Researcher: The target is an extensin family protein from Stappiaceae.

Target sequence: MTEQICNLPSVTFVQRVPIETDNGCGFENVVAVTKVGLKSGDEISFPGPVMITCEFARVVADWIRQDVLPAARNELGMDVTGLLTGPGYQCRRRDNLPDGKLSEHALGKAVDVSGFRLANGDVISVMKDWPEPETAPGKFLRAVHAAACKRFTTVLGPDADPNHEAHFHLDTGCHGKDCTYLICQ

Starting minibinder sequence: QEKEIVRVNLDGEPDPEEAGIVLNYLREQGYEVKSVKDIKNNPKMKEALKKFAKEQEMDIILY

Backbone model:
């Protein structure tokens, strides 16, 4: 067991032992995140535990608190109460090839986001609302996407390819010689 | 350390994490690219990707 304790203020999570596999998937500093707390005392919930690194969880929490919430207030006039996400960790290689490069999901450095639950119970859906950029939900999605491009090294949304029509892929993988090339699609 | 290797299948549906790297660069350069299939028969796009690979010290394999 690592002695490194994950310190994520006001995030609800369970710290887990390192994930180790025979095929290279896995990572240390594993957290299973269920909620991101706000200064108001309110919480932003996920559909289930998001399994990621402690460091990646910090980037996600910052994006939610500093970008998603203000964008919701600015574009929608209300708060977000939940994100619709995938599970984070997925042990897979790119193109599903046995010798392919590991997905950033396999390293705990990625999450997929398909929607946002609002305080009134409505859901903003990436699939349904991204194509409507002139609507308040469409403007909200574009704003949080653009903000994500400043916090994550990889953002792949519906304009990236047909496989992302229904979600944003967010990761902090390295691109280029100094890990400074950013992907914002 | 080892050079980054980016592998893109031009005839299939490549992994978005790989394809996103080359598509992002081509779109930054002003190409109108709907999918990686547009690269297959476009020497200008292939030449642009060679320059990108040199700039970022990566290998880009189109197959």
């Amino acid at each position: 067991m690592t002695e490194q304790i994950c310190n994520l203020p006001s995030v609800t999570f369970v710290q887990r032992v390192p994930i180790e596999t025979d095929n290279g998937c896995g990572f240390e500093n594993v957290v299973a995140v269920t909620k991101v707390g706000l200064k108001s005392g309110d919480e932003i919930s996920f559909p289930g535990p998001v399994m990621i690194t402690c460091e990646f969880a910090r980037v996600v929490a910052d994006w939610i608190r500093q970008d998603v919430l203000p964008a919701a207030r600015n574009e929608l006039g209300m708060d977000v109460t939940g994100l619709l996400t995938g599970p984070g960790y997925q042990c897979r290689r790119r193109d599903n090839l046995p010798d392919g490069k590991l997905s950033e999901h396999a390293l705990g450095k990625a999450v997929d986001v398909s929607g946002f639950r609002l305080a009134n119970g409505d859901v903003i859906s990436v699939m349904k609302d991204w194509p409507e950029p002139e609507t308040a939900p469409g403007k909200f999605l574009r704003a949080v996407h653009a903000a994500a491009c400043k916090r994550f090294t990889t953002v792949l949304g519906p304009d990236a390819d047909p496989n992302h029509e229904a979600h944003f892929h967010l990761d902090t993988g390295c691109h280029g010689k100094d890990c400074t090339y950013l992907i914002c699609q | 350390q080892e050079k980054e290797i980016v592998r893109v299948n031009l005839d299939g549906e490549p992994d978005p994490e790989e394809a996103g790297i080359v598509l992002n660069y081509l779109r930054e350069q002003g190409y109108e690219v709907k999918s990686v299939k547009d690269i297959k028969n476009n020497p200008k796009m292939k030449e642009a990707l060679k320059k990108f690979a040199k700039e970022q010290e990566m290998d880009i394999i189109l197959y």

Modeller: All the structures and changes in binding discussed here are computational predictions, not experimental observations.

Researcher: What does E55D do in the binder's third helix?

Modeller: It is predicted to be tolerated, ranking about level with the starting design, which remains the incumbent. Binder E55 only grazes target K177, and aspartate does the same. The swap keeps the negative charge and shortens a side chain that has little to do at the interface.

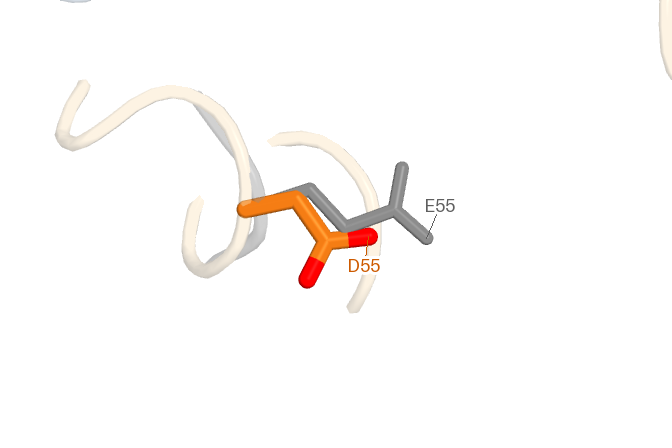
Close-up of E55D, with the old side chain gray and the new one orange; target residues, blue in these views, are too distant to appear here. These views use one predicted model apiece and draw its polar contacts as dashes; some don't hold up in repeat predictions, and the text doesn't count them.

Researcher: And E17Y, in the first helix?

Modeller: That gives a large predicted loss, so the incumbent stays. Binder E17 forms salt bridges with target R92 and R94, hydrogen-bonds to S103 and the backbone of E104, and rests against H169, though it also lies near the like-charged D171. Tyrosine removes the charge and adds a bulky ring. The model cannot place this variant reliably on the target, so there are no new contacts to show which change matters.

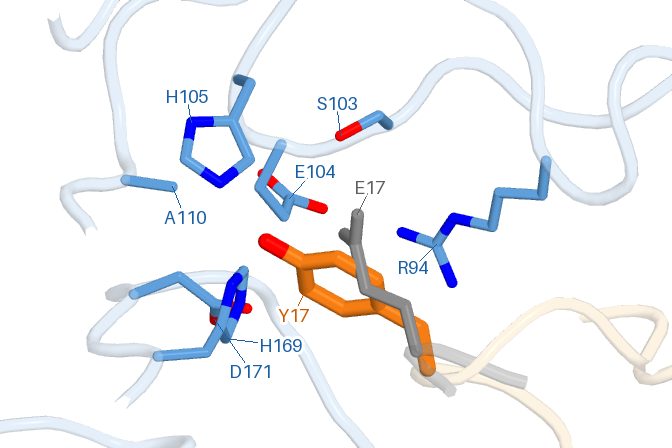
E17Y, with the variant overlaid on the earlier design's pose, among target residues including R94, S103, H169 and D171.

Researcher: How does Y25V fare, further along that helix?

Modeller: It ranks worse and is dropped. Binder Y25 hydrogen-bonds through its backbone to target Y181, whereas valine makes a packing contact there. Elsewhere, binder E4 gains a hydrogen bond to target H175, but I5 and E18 lose their links to target K101, and N24 loses its bond to the L182 backbone. Valine branches close to the backbone and suits helices poorly, so it may shift how this one sits.

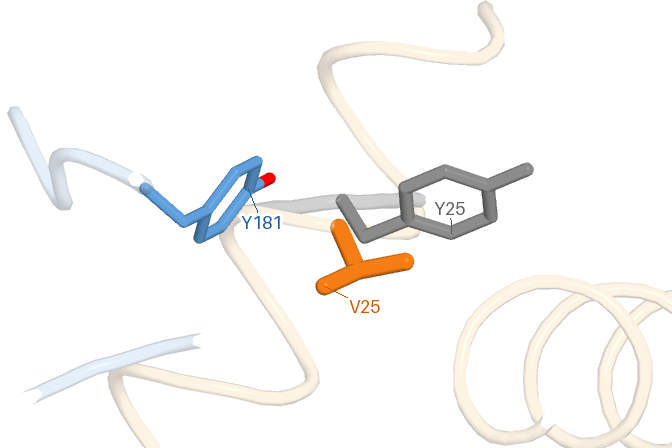
Y25V beside target Y181.

Researcher: What about E55Q/Y63H, in the third helix and second strand?

Modeller: The pair is predicted to be very damaging, and we keep the incumbent. Binder E55 only skims target K177, and Y63 is just as marginal beside target D95 and L97. The variant has no trustworthy docked position, and those faint contacts do not explain so large a loss. Neither swap can be blamed separately.

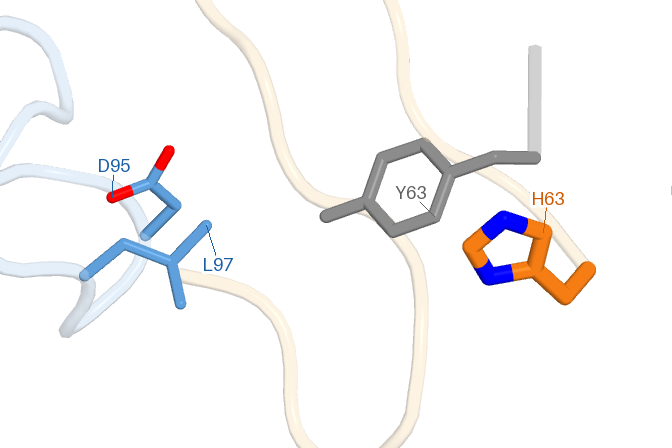
Y63H near target D95 and L97.

Researcher: What happens with G20A, in the first helix?

Modeller: It brings a predicted gain and becomes the incumbent. Binder G20 has no side chain and hardly reaches target L156 and I183, while alanine's methyl group nestles against both. Binder P16 also picks up contact with target D161. The likely benefit is a small gap filled between hydrophobic side chains, and alanine generally stabilizes a helix better than glycine does.

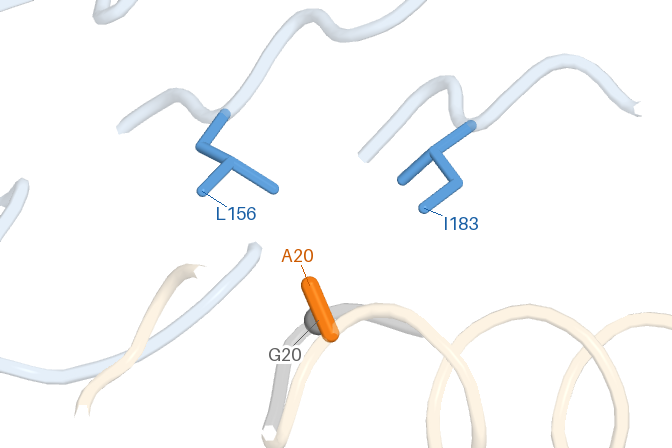
G20A beside target L156 and I183.

Researcher: With A20 in place, how does E17V/N24Q do?

Modeller: It is predicted to be neutral, and neither swap is carried forward. Binder V17 gives up glutamate's salt bridges and hydrogen bonds for contact with target T154, but also takes a negative charge away from target D171. Binder Q24 keeps asparagine's hydrogen bonds to the backbone of target L182 and C184, while losing those to Y181 and Q185. Binder D15 loses its salt bridge to target R92 as well. With so many polar contacts gone at no net cost, something may be compensating, perhaps relief of the repulsion at D171.

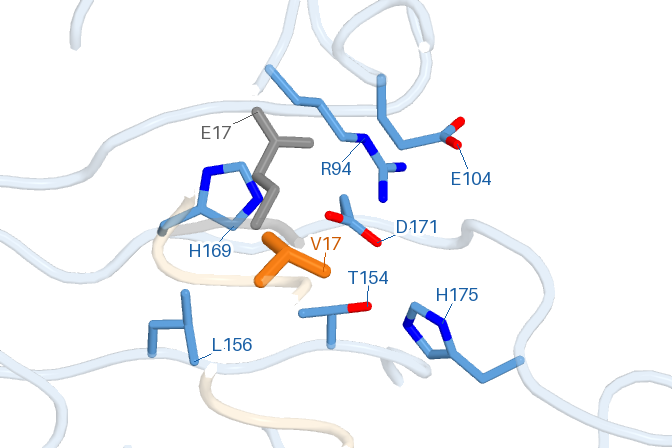
E17V among target residues including R94, T154, H169 and D171.

Researcher: What does shortening the next glutamate do, with E18D?

Modeller: The result is a predicted loss, leaving the incumbent in place. Binder E18 makes salt bridges with both target R94 and K101. Aspartate keeps R94 but no longer reaches K101, and its charge sits close to the acidic target D95. That suggests the length of the side chain matters as well as its charge.

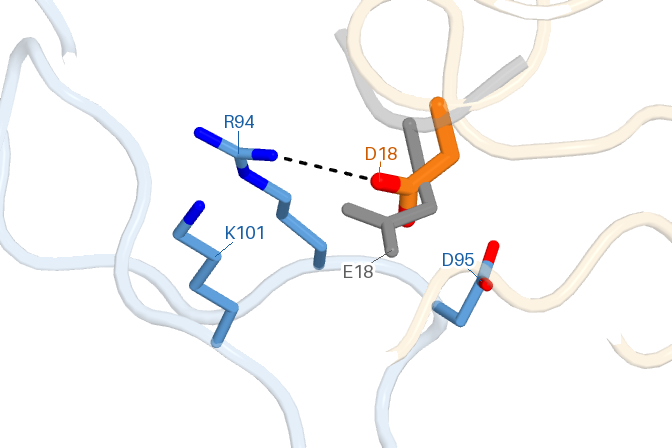
E18D with target R94, D95 and K101.

Researcher: And E18L at the same position?

Modeller: That ranks far worse than the incumbent and is set aside. Binder L18 lies against target R94 and D95 but cannot form salt bridges. Binder I5 also loses its backbone hydrogen bond to target K101, and D15 loses its hydrogen bonds to D95. Glutamate pairs with both basic residues, aspartate with only R94 and leucine with neither, and the ranking follows that order. This patch seems to want a long acidic partner.

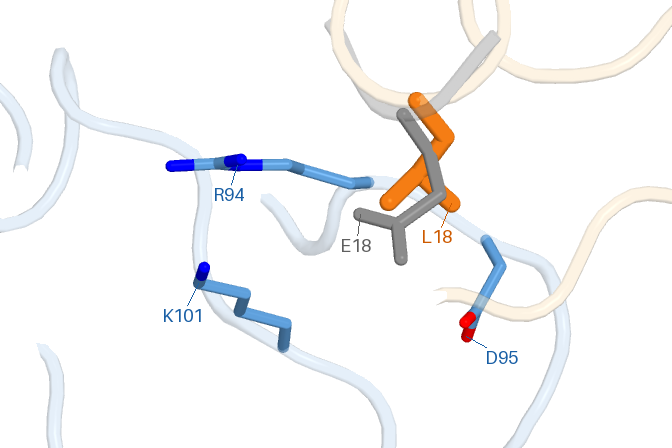
E18L with target R94, D95 and K101.

Researcher: How about D15N/Q56W, in the loop before the first helix and in the third helix?

Modeller: A large loss is predicted, so the incumbent stands. Binder D15 has a salt bridge to target R92 and hydrogen bonds to D95, whereas N15 only leans on R94. Binder W56 keeps the backbone-to-backbone bond with target K177, but trades glutamine's other bond to K177 and its contact with G176 for packing against T180 and Y181. Binder P16 also leaves target D161 and H164, and E17 loses R92. Both ends of the interface change, so the cost cannot be assigned to one swap.

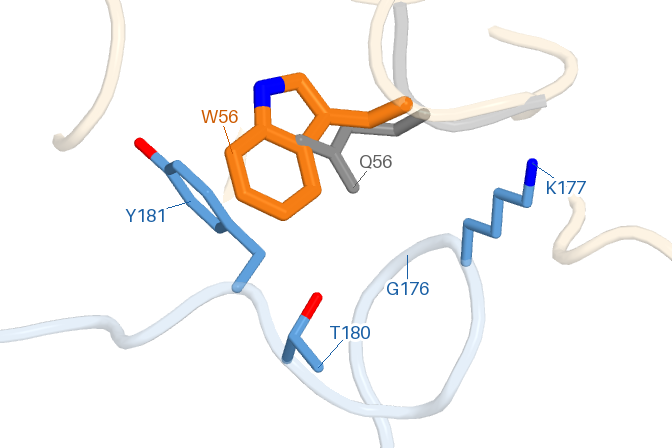
Q56W with target G176, K177, T180 and Y181.

Researcher: What if D15N is paired differently, as D15N/E17Y?

Modeller: This design is predicted to be tolerated, ranking about level with the incumbent without replacing it. Binder N15 keeps only a packing contact with target D95. Binder Y17 lacks glutamate's salt bridges, but lies against target R94, T154, L156 and H175 and hydrogen-bonds to T154 and D171, with a backbone bond to D95. Binder P16 moves from target N163 and H164 toward D95.

So tyrosine can fit here, apparently with some rearrangement. This design differs from the earlier E17Y variant by both N15 and A20, and either might explain the contrast.

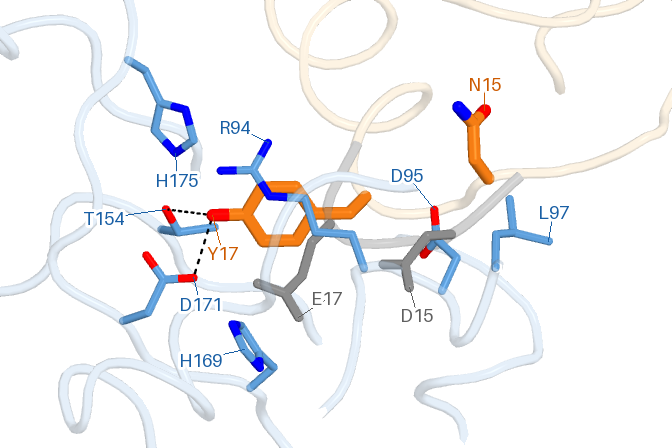
D15N/E17Y among target residues including R94, D95, T154, D171 and H175.

Researcher: What comes of E18D/E28K, both in the first helix?

Modeller: There is no clear predicted change, and the incumbent is retained. Binder D18 again pairs with target R94, misses K101 and sits near D95. Binder K28 gives up glutamate's hydrogen bond and packing with target Y181 and only brushes L182. Meanwhile, binder I21 gains a backbone hydrogen bond to Y181 and N24 settles against that ring, although A20 loses contact with target I183.

Since E18D alone ranks worse, E28K appears to offset its cost. The benefit may be indirect, with Y181 freed to engage other parts of the helix.

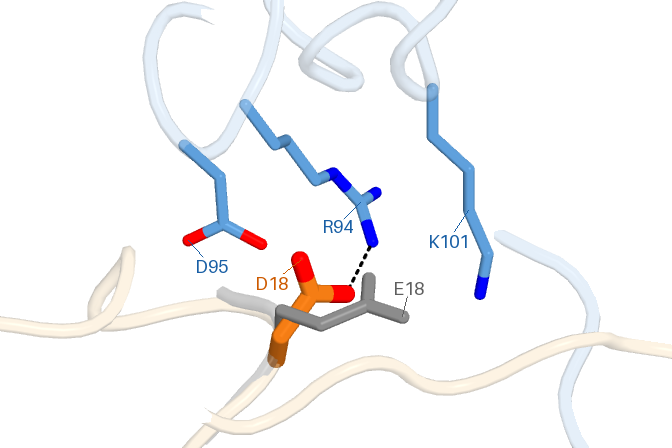
E18D with target R94, D95 and K101.

Researcher: And E17V/E28K?

Modeller: The combination is predicted to be advantageous and becomes the incumbent, with A20 retained. Binder V17 rests against target R94 and H169, giving up glutamate's polar bonds along with its charge near D171. Binder K28 again has almost no contact, and again I21 and N24 gain their interactions with target Y181. Binder D15 loses its salt bridge to target R92 and its bond to the D95 backbone, and P16 leaves D161.

The recurring change around Y181 fits a helpful role for K28, but neither swap appears alone, so the gain belongs to the pair.

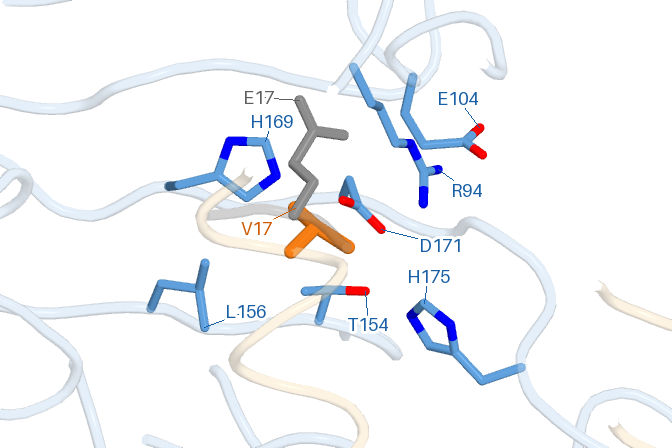
E17V with nearby target residues, including R94, H169 and D171.

Researcher: On that incumbent, what does N24Q do by itself?

Modeller: It ranks worse, so asparagine stays. Binder N24 hydrogen-bonds to target Y181 and Q185 and to the backbone of L182 and C184. Glutamine keeps all those bonds, but no longer lies against Y181, and binder A20 loses contact with target L156. The extra methylene may loosen the helix's fit while preserving the polar network. If so, E17V might have masked a similar cost in the earlier E17V/N24Q design.

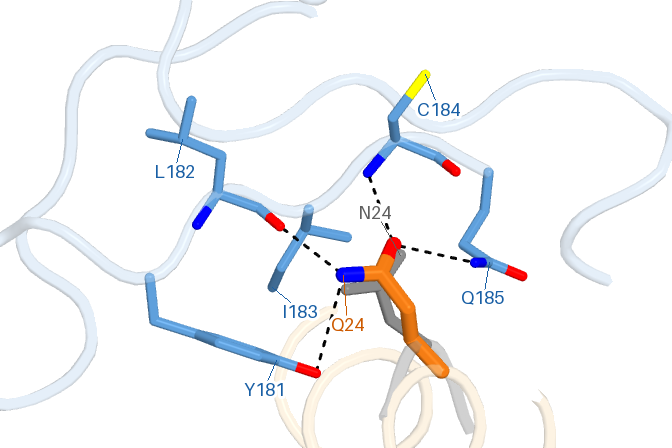
N24Q with target Y181, L182, I183, C184 and Q185.

Researcher: What about P16A/V17W, at the start of the first helix?

Modeller: That is predicted to be severely damaging and is not kept. Binder P16 sits against target H164, whereas alanine makes only glancing contact with L156, D161 and H164. Binder W17 keeps target R94, exchanges H169 for H175 and hydrogen-bonds to D171. Further along, binder E18 loses its packing with R94, and I21 and N24 lose their recently gained contacts with target Y181. The large ring may displace the helix, or losing proline may alter how it begins; this design cannot separate the two.

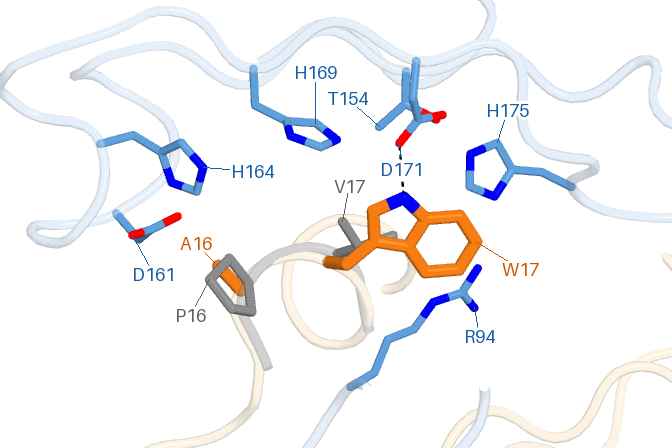
P16A/V17W among target residues including R94, H164, D171 and H175.

Researcher: And P16L on its own?

Modeller: It gives a predicted loss, and proline stays. Binder L16 touches target H164 just as proline does, so the contacts do not explain the difference. Proline restricts the backbone and often suits the first turn of a helix, a role that neither leucine nor alanine would reproduce.

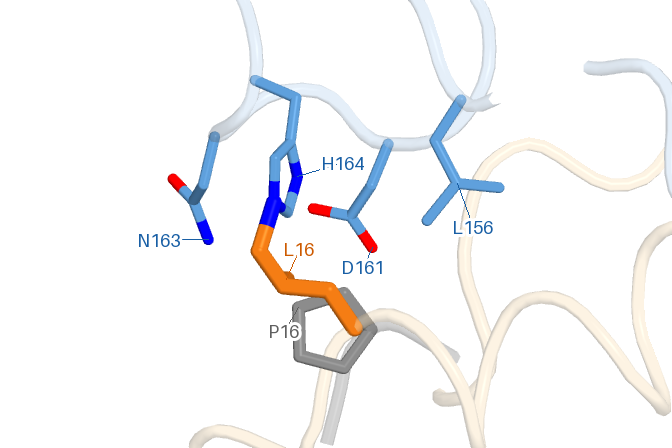
P16L near target L156, D161, N163 and H164.

Researcher: Which design is best overall?

Modeller: The one carrying E17V/G20A/E28K. It ranks far better than the starting design, and its interface is predicted with confidence.

Final sequence: QEKEIVRVNLDGEPDPVEAAIVLNYLRKQGYEVKSVKDIKNNPKMKEALKKFAKEQEMDIILY

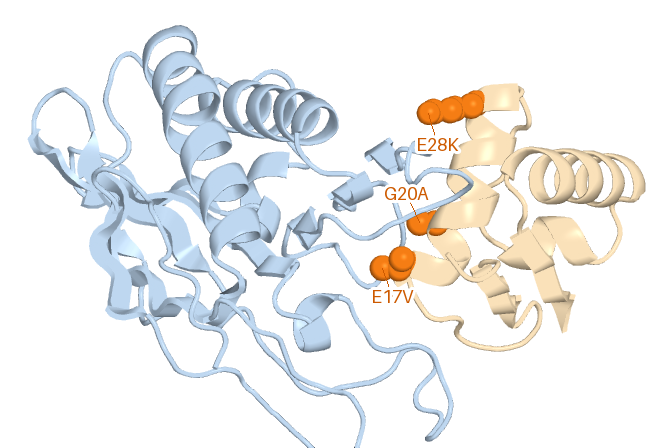
The final complex, with the target pale blue, the binder pale orange and the side chains that differ from the start shown as orange spheres.

Researcher: What does this target want from a binder?

Modeller: The predictions favor a closely seated first helix. It needs a long acidic side chain at binder position 18 to bridge target R94 and K101, and a small hydrophobic one at 20 against target L156. Binder I21 covers target H175 and I183, and a short amide at 24 bonds to the target stretch from Y181 to Q185. Proline is preferred at binder 16 and tyrosine at 25. Valine at 17 is favored together with lysine at 28, which seems to help without much contact of its own.

Around this core, binder D15 and I5 make backbone bonds to target D95 and K101, while E4, Q56 and E57 hold the target loop at G176 and K177, and F52 meets Y181.

The predictions argue against shortening or neutralizing binder E18, lengthening N24, putting valine at 25 or replacing P16. Aromatic rings at 17 are risky and depend on the surrounding sequence. Throughout, a swap's own new contacts are a poor guide unless the rest of the helix keeps its fit to the target.